# Refining a minibinder against peroxisomal trans-2-enoyl-CoA reductase

The target is peroxisomal trans-2-enoyl-CoA reductase from Pseudomonadota.

Target sequence: MISDRRGITINVVQPGPIDTDANPANGPMRDMLHSFMAIKRHGQPEEVAGMVAWLAGPEASFVTGAMHTIDGAFGA

Starting binder: NLDEEEPEYELYNFPFDDYDVRMIILLRPPGMSKAEFRRIFRAVLKALRSRGFRVRAAEDEDGDIIILAVPP

Predicted complex (target, then binder):
Amino acid sequence: MISDRRGITINVVQPGPIDTDANPANGPMRDMLHSFMAIKRHGQPEEVAGMVAWLAGPEASFVTGAMHTIDGAFGA
Amino acid sequence: NLDEEEPEYELYNFPFDDYDVRMIILLRPPGMSKAEFRRIFRAVLKALRSRGFRVRAAEDEDGDIIILAVPP
């Protein structure tokens, strides 16, 4: 491994339907949105935060240059 | 976060040579309001800071957020 790099990583995170005050999980689009998902619920902001924190952390040092979708398979 | 004339200038001038930067580009999904997206970003910022990261972030014209996280 080339060890003299600066340890810079770059990653893209793409959230799907997330439960917020402006898009509540029980909103009028609930059934339609969930029909496209394998995990049939809105995600929580903290779930997106967990992925980002892992990507920034020491265990993800080999992870770079990728798009990471966290959407309950909404976009699948 | 400073009022620079161009976002590219701010990112260009970041001292990448001095830091082990973890860059995260958080994409705003189509149809998600900026207010909804900012709540997600606040959760992200909280999680990073609780782990000791130093964080700088900027919103681009499309509403995506570029996050620079520096490990403790």

Every structure and outcome here is a computer prediction rather than a laboratory measurement.

## The binder's strand and nearby loops

Problem 1. What does Asp20Glu/Ile24Met do to the starting binder?

Solution. Computed binding is about unchanged, so the starting design stays. On the binder's strand, Met24 keeps target Val52 but trades Val13 and Leu55 for Ala56, suggesting that this nonpolar patch accepts another hydrophobic shape. Binder loop residue 20 remains peripheral.

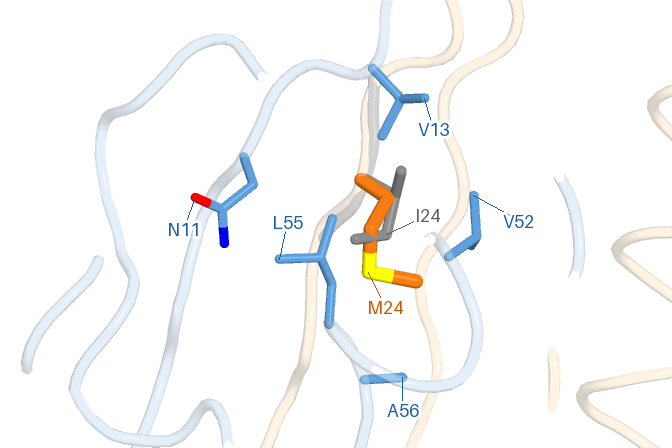
Ile24Met, with the old side chain gray, the new one orange, and target residues including Val13, Val52 and Ala56 blue. Dashes in these pictures mark polar contacts in a single prediction; the text goes by what most predictions agree on, which may be fewer bonds.

Problem 2. How does Asp17Trp/Ile24Arg/Ile25Thr/Pro29Gln fare?

Solution. It ranks lower and is dropped. Arg24 hydrogen-bonds to target Thr9 and the Leu55 backbone, but brings charge into the nonpolar patch. Gln29 loosens the loop's hold on target Pro15. Either could contribute.

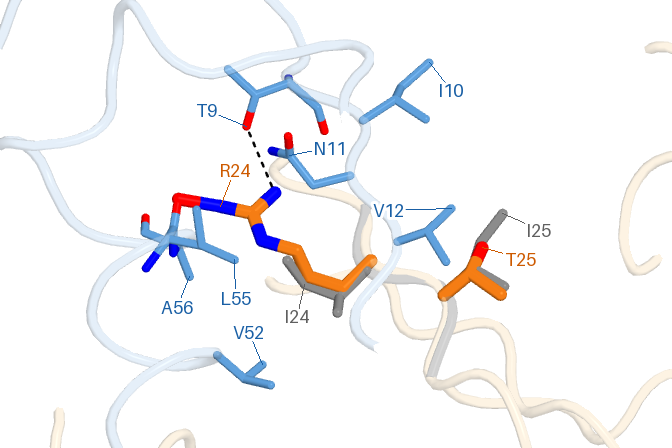
Ile24Arg/Ile25Thr beside target Thr9, Val12, Val52 and Leu55.

Problem 3. What follows from Met23Asn/Leu27Phe?

Solution. The ranking hardly moves, and neither replacement is kept. Both positions retain their backbone hydrogen bonds to the target's strand, and Phe27 covers target Val12 and Gln14 as leucine does.

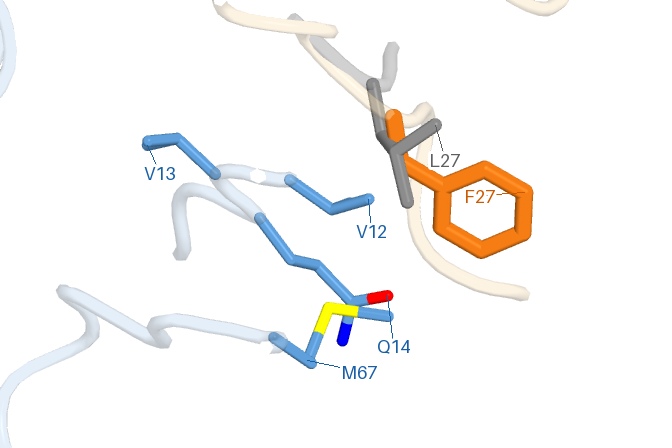
Leu27Phe near target Val12, Gln14 and Met67.

## The strand and helix together

Problem 4. Where does Ile25Val/Arg39Tyr/Ile40Thr/Leu48Glu rank?

Solution. It is about level with the start, which stays. Val25 preserves the contact with target Val12. On the binder's helix, Tyr39 gives up a salt bridge to target Asp21, Thr40 exchanges target Ile18 and Val48 for Pro45, and Glu48 still meets target Ala53. The salt bridge appears dispensable.

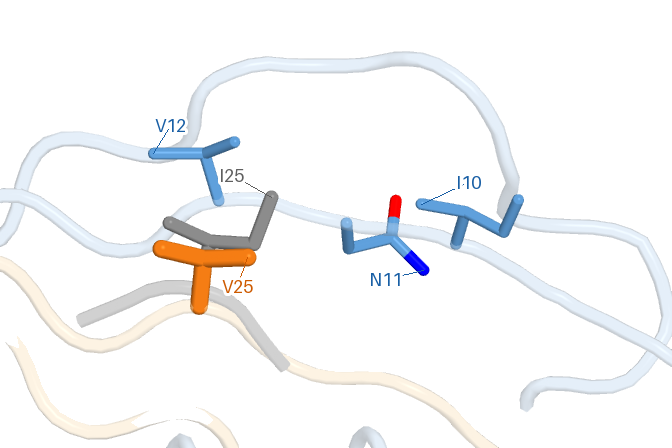
Ile25Val opposite target Ile10, Asn11 and Val12.

Problem 5. What is the effect of Ile25Trp/Pro29Glu/Met32Glu/Phe53Trp?

Solution. The modelled interaction gets weaker, so the set is discarded. Trp25 keeps its strand contacts and Trp53 adds target Gly57, but Glu29 only grazes target Pro15 and Glu32 has no lasting partner. Looser loop contacts or tryptophan's bulk may be responsible.

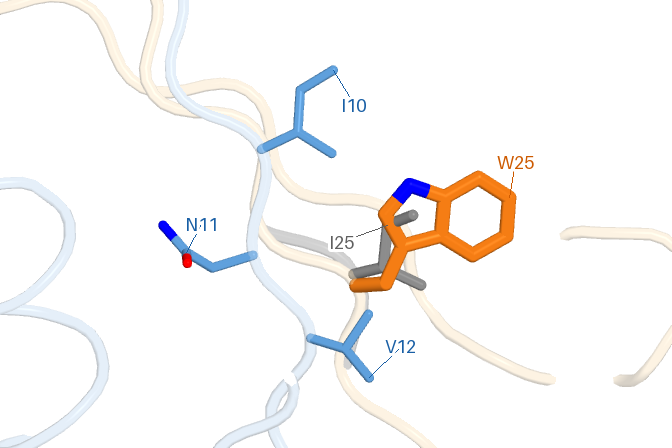
Ile25Trp alongside target Ile10, Asn11 and Val12.

Problem 6. How does the complex respond to Glu36Leu/Ile40Ala/Val44Glu/Leu48Asn, all on the binder's helix?

Solution. This step is predicted to destabilize it and is not kept. Leu36 cannot make glutamate's hydrogen bonds to target Thr20 and Asn23, and Ala40 no longer reaches target Ile18 and Val48. Glu44 leaves target Val52 and lies near Glu46, where like charges probably repel.

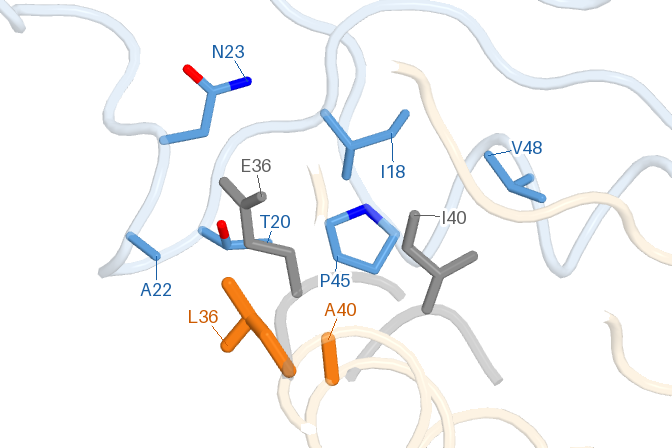
Glu36Leu/Ile40Ala with target Ile18, Thr20, Asn23 and Val48.

Problem 7. What happens with Phe16Tyr/Ile25Leu/Leu27Asp/Ile40Lys?

Solution. Computed binding goes down sharply, leaving the start as the best design so far. Backbone pairing survives, but Asp27 loses target Val12 and Lys40 loses target Val48. Placing charges where hydrophobic side chains meet is a plausible cause.

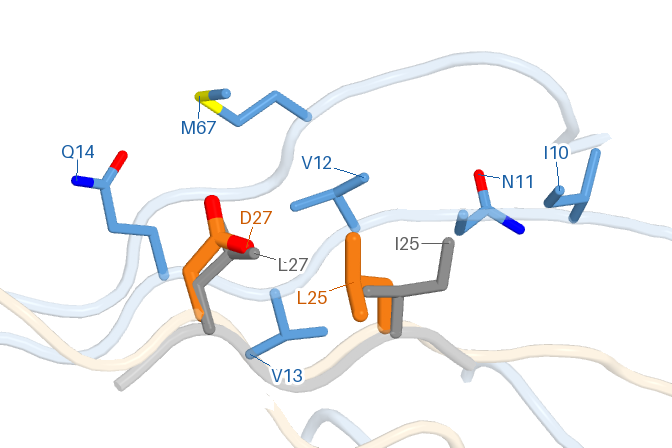
Ile25Leu/Leu27Asp facing target Val12, Val13 and Gln14.

## The helix and the surrounding loops

Problem 8. How does Arg39Glu/Pro71Arg compare?

Solution. It ranks higher and becomes the best design so far. Glu39 rests against target Thr20 and swaps the salt bridge with target Asp21 for a hydrogen bond to its backbone, despite their like charges. Near the binder's end, Arg71 gains a contact with target Pro58. This step cannot separate their contributions.

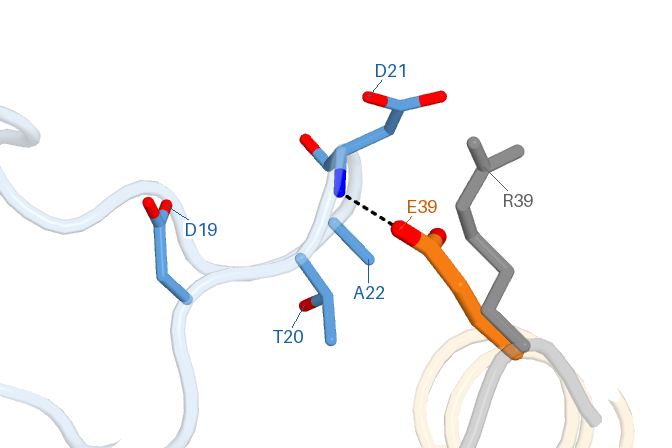
Arg39Glu beside target Thr20 and Asp21.

Problem 9. What does Tyr19Glu/Asp20Pro/Met32Arg/Ala43Val do to that design?

Solution. Computed binding goes up, and all four replacements carry forward. Arg32 hydrogen-bonds to the backbone of target Pro15 and Gly16, which methionine's side chain cannot do. Pro20 shifts contact from target Arg6 to Gly7, the larger Val43 reaches target Glu46 as well as Pro45, and Glu19 has no stable partner. The gain may be shared.

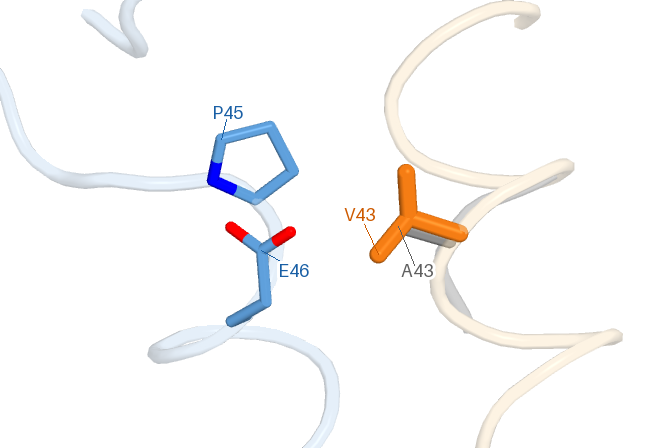
Ala43Val next to target Pro45 and Glu46.

Problem 10. What comes of Phe16Tyr/Arg32Thr?

Solution. The design is less likely to bind, by the model, and is set aside. Tyr16 merely brushes target Arg6, while the short Thr32 loses the hydrogen bonds to target Pro15 and Gly16, the likelier explanation.

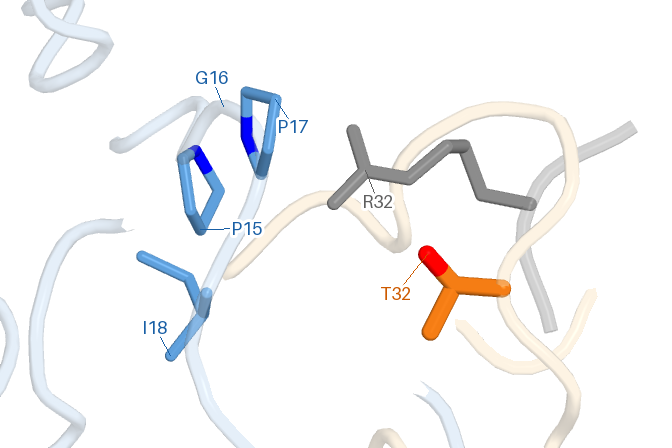
Arg32Thr near target Pro15 and Gly16.

Problem 11. How does Arg22Gln/Leu26Lys/Leu27Glu/Glu36Asp turn out?

Solution. The modelled interaction gets much weaker, and the step is rejected. The binder shifts and its strand slips register: Gln22 takes over Met23's backbone pairing with target Thr9 and Asn11, and Lys26 takes over residue 27's pairing with target Val13. The two leucines may help set the alignment, as may Arg22's bonds to the backbone of target Gly7 and Gly57.

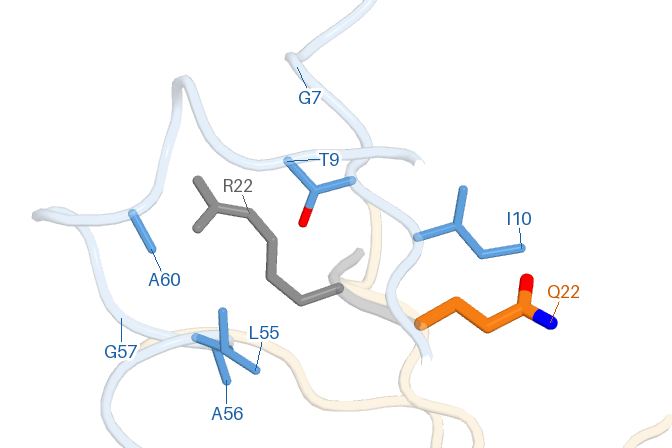
Arg22Gln among target Gly7, Thr9, Ile10 and Gly57.

## The rim and the central strand

Problem 12. Does Arg51Tyr/Phe53Gly change the prediction?

Solution. Computed binding holds about steady, and the best design so far stands. Tyr51 still touches target Ala53, while binder Gly53 gives up target Ala56 and Gly57. That aromatic contact at the rim seems optional.

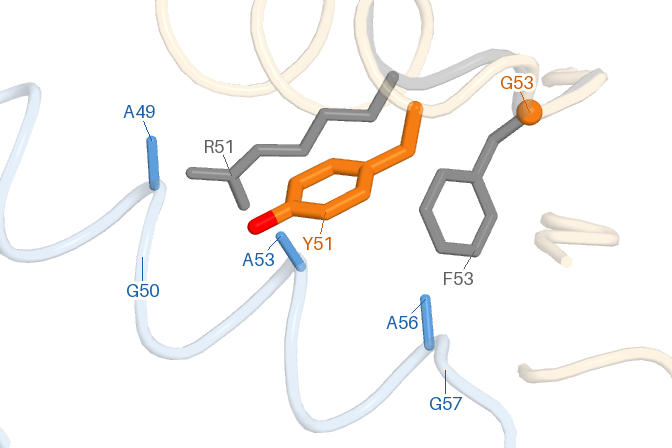
Arg51Tyr/Phe53Gly by target Ala53, Ala56 and Gly57.

Problem 13. What results from Tyr12Pro/Asp17Pro/Ile25Lys/Arg32Met?

Solution. The set is predicted to destabilize the complex and is dropped. Neither proline engages the target. Lys25 keeps the backbone pairing but puts a charged residue beside target Val12, and Met32 forfeits the hydrogen bonds to target Pro15 and Gly16. Both could matter.

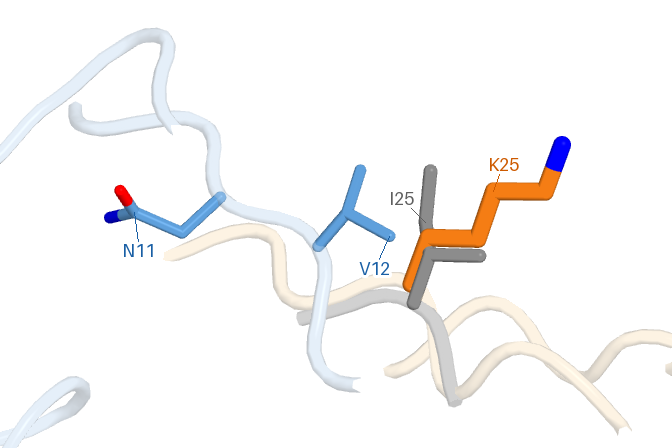
Ile25Lys opposite target Asn11 and Val12.

Problem 14. Where does Tyr12Pro/Asp17Pro/Arg51Gln/Arg71Pro land?

Solution. It roughly ties with the best design so far and is not adopted. Gln51 eases away from target Ala53, and Pro71 loses target Gly57 and Pro58. With Pro12 and Pro17 tolerated here, the loss in step 13 probably lies with binder position 25 or 32. Undoing Arg71 without evident cost likewise points toward Glu39 in step 8.

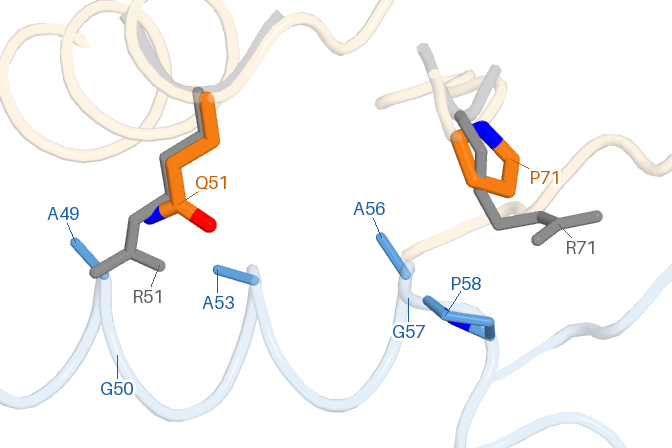
Arg51Gln/Arg71Pro near target Ala53, Gly57 and Pro58.

Problem 15. What does Asp18Gln/Ile25Met/Glu39Phe/Arg51Ile bring?

Solution. Computed binding goes down, so nothing is kept. Phe39 touches target Thr20 and Pro45 but cannot hydrogen-bond to the Asp21 backbone, a possible cause. Gln18 and Ile51 make little or no contact. Met25 keeps isoleucine's partners, so the contacts reveal no cost there.

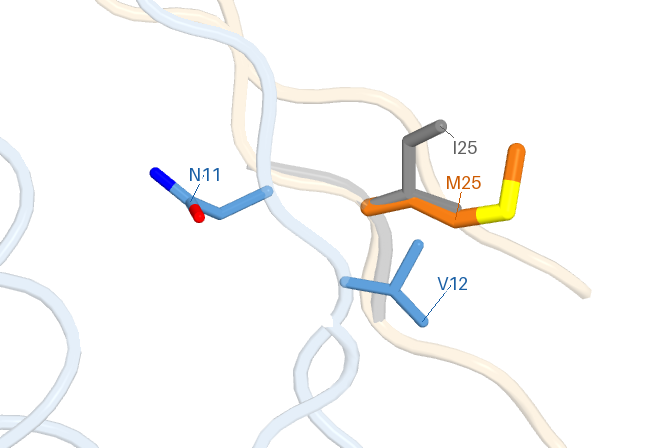
Ile25Met beside target Asn11 and Val12.

Problem 16. How does Met23His/Ile24Asn/Val44Thr/Arg51Tyr fare?

Solution. It ranks far lower and is discarded. His23 and Tyr51 retain their positions' contacts, but Asn24 loses target Val13 and Ala56, and Thr44 loses target Val48. Both of these polar side chains now lie against target Val52, probably a poor match for that hydrophobic surface.

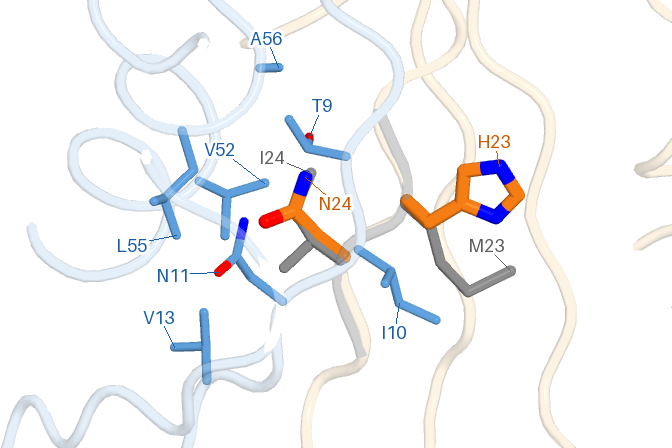
Met23His/Ile24Asn with target Thr9, Val13, Val52 and Ala56.

## The whole interface

The best design overall comes from step 9 and carries Tyr19Glu/Asp20Pro/Met32Arg/Arg39Glu/Ala43Val/Pro71Arg. It ranks far higher than the start, with a confidently predicted interface.

Final binder: NLDEEEPEYELYNFPFDDEPVRMIILLRPPGRSKAEFREIFRVVLKALRSRGFRVRAAEDEDGDIIILAVRP

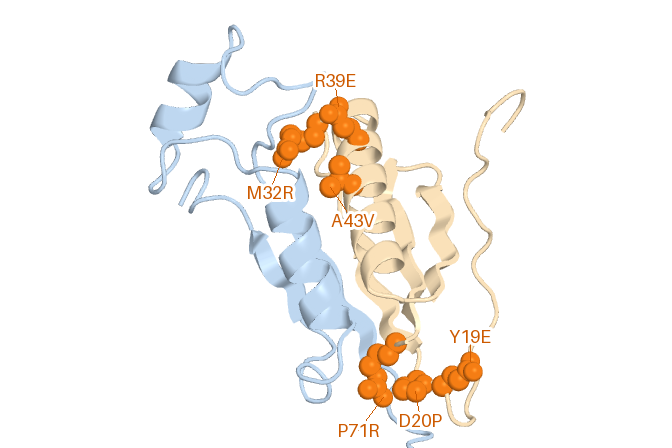
The final complex, with the target pale blue, the binder pale orange and side chains that differ from the start as orange spheres.

Because replacements always come in groups, preferences at single positions are inferences. The predictions favor a binder whose residues 21, 23, 25 and 27 pair through their backbones with target Thr9, Asn11 and Val13. They favor hydrophobic side chains along this stretch: isoleucine or methionine at 24, isoleucine or valine at 25, and leucine or phenylalanine at 27. On the binder's helix, Ile40 and Val44 cover the nonpolar surface around target Val48, although threonine at 40 is tolerated.

Facing the target loop from Pro15 to Asn23, the predictions favor long side chains that can hydrogen-bond to its backbone: binder Arg32, Glu36 and Glu39. Binder rim positions 51, 53 and 71 appear more forgiving. The changes to avoid, by the model, are polar or charged residues at binder positions 24, 25 and 44, acids at 27, alanine or lysine at 40, and the loss of Arg32.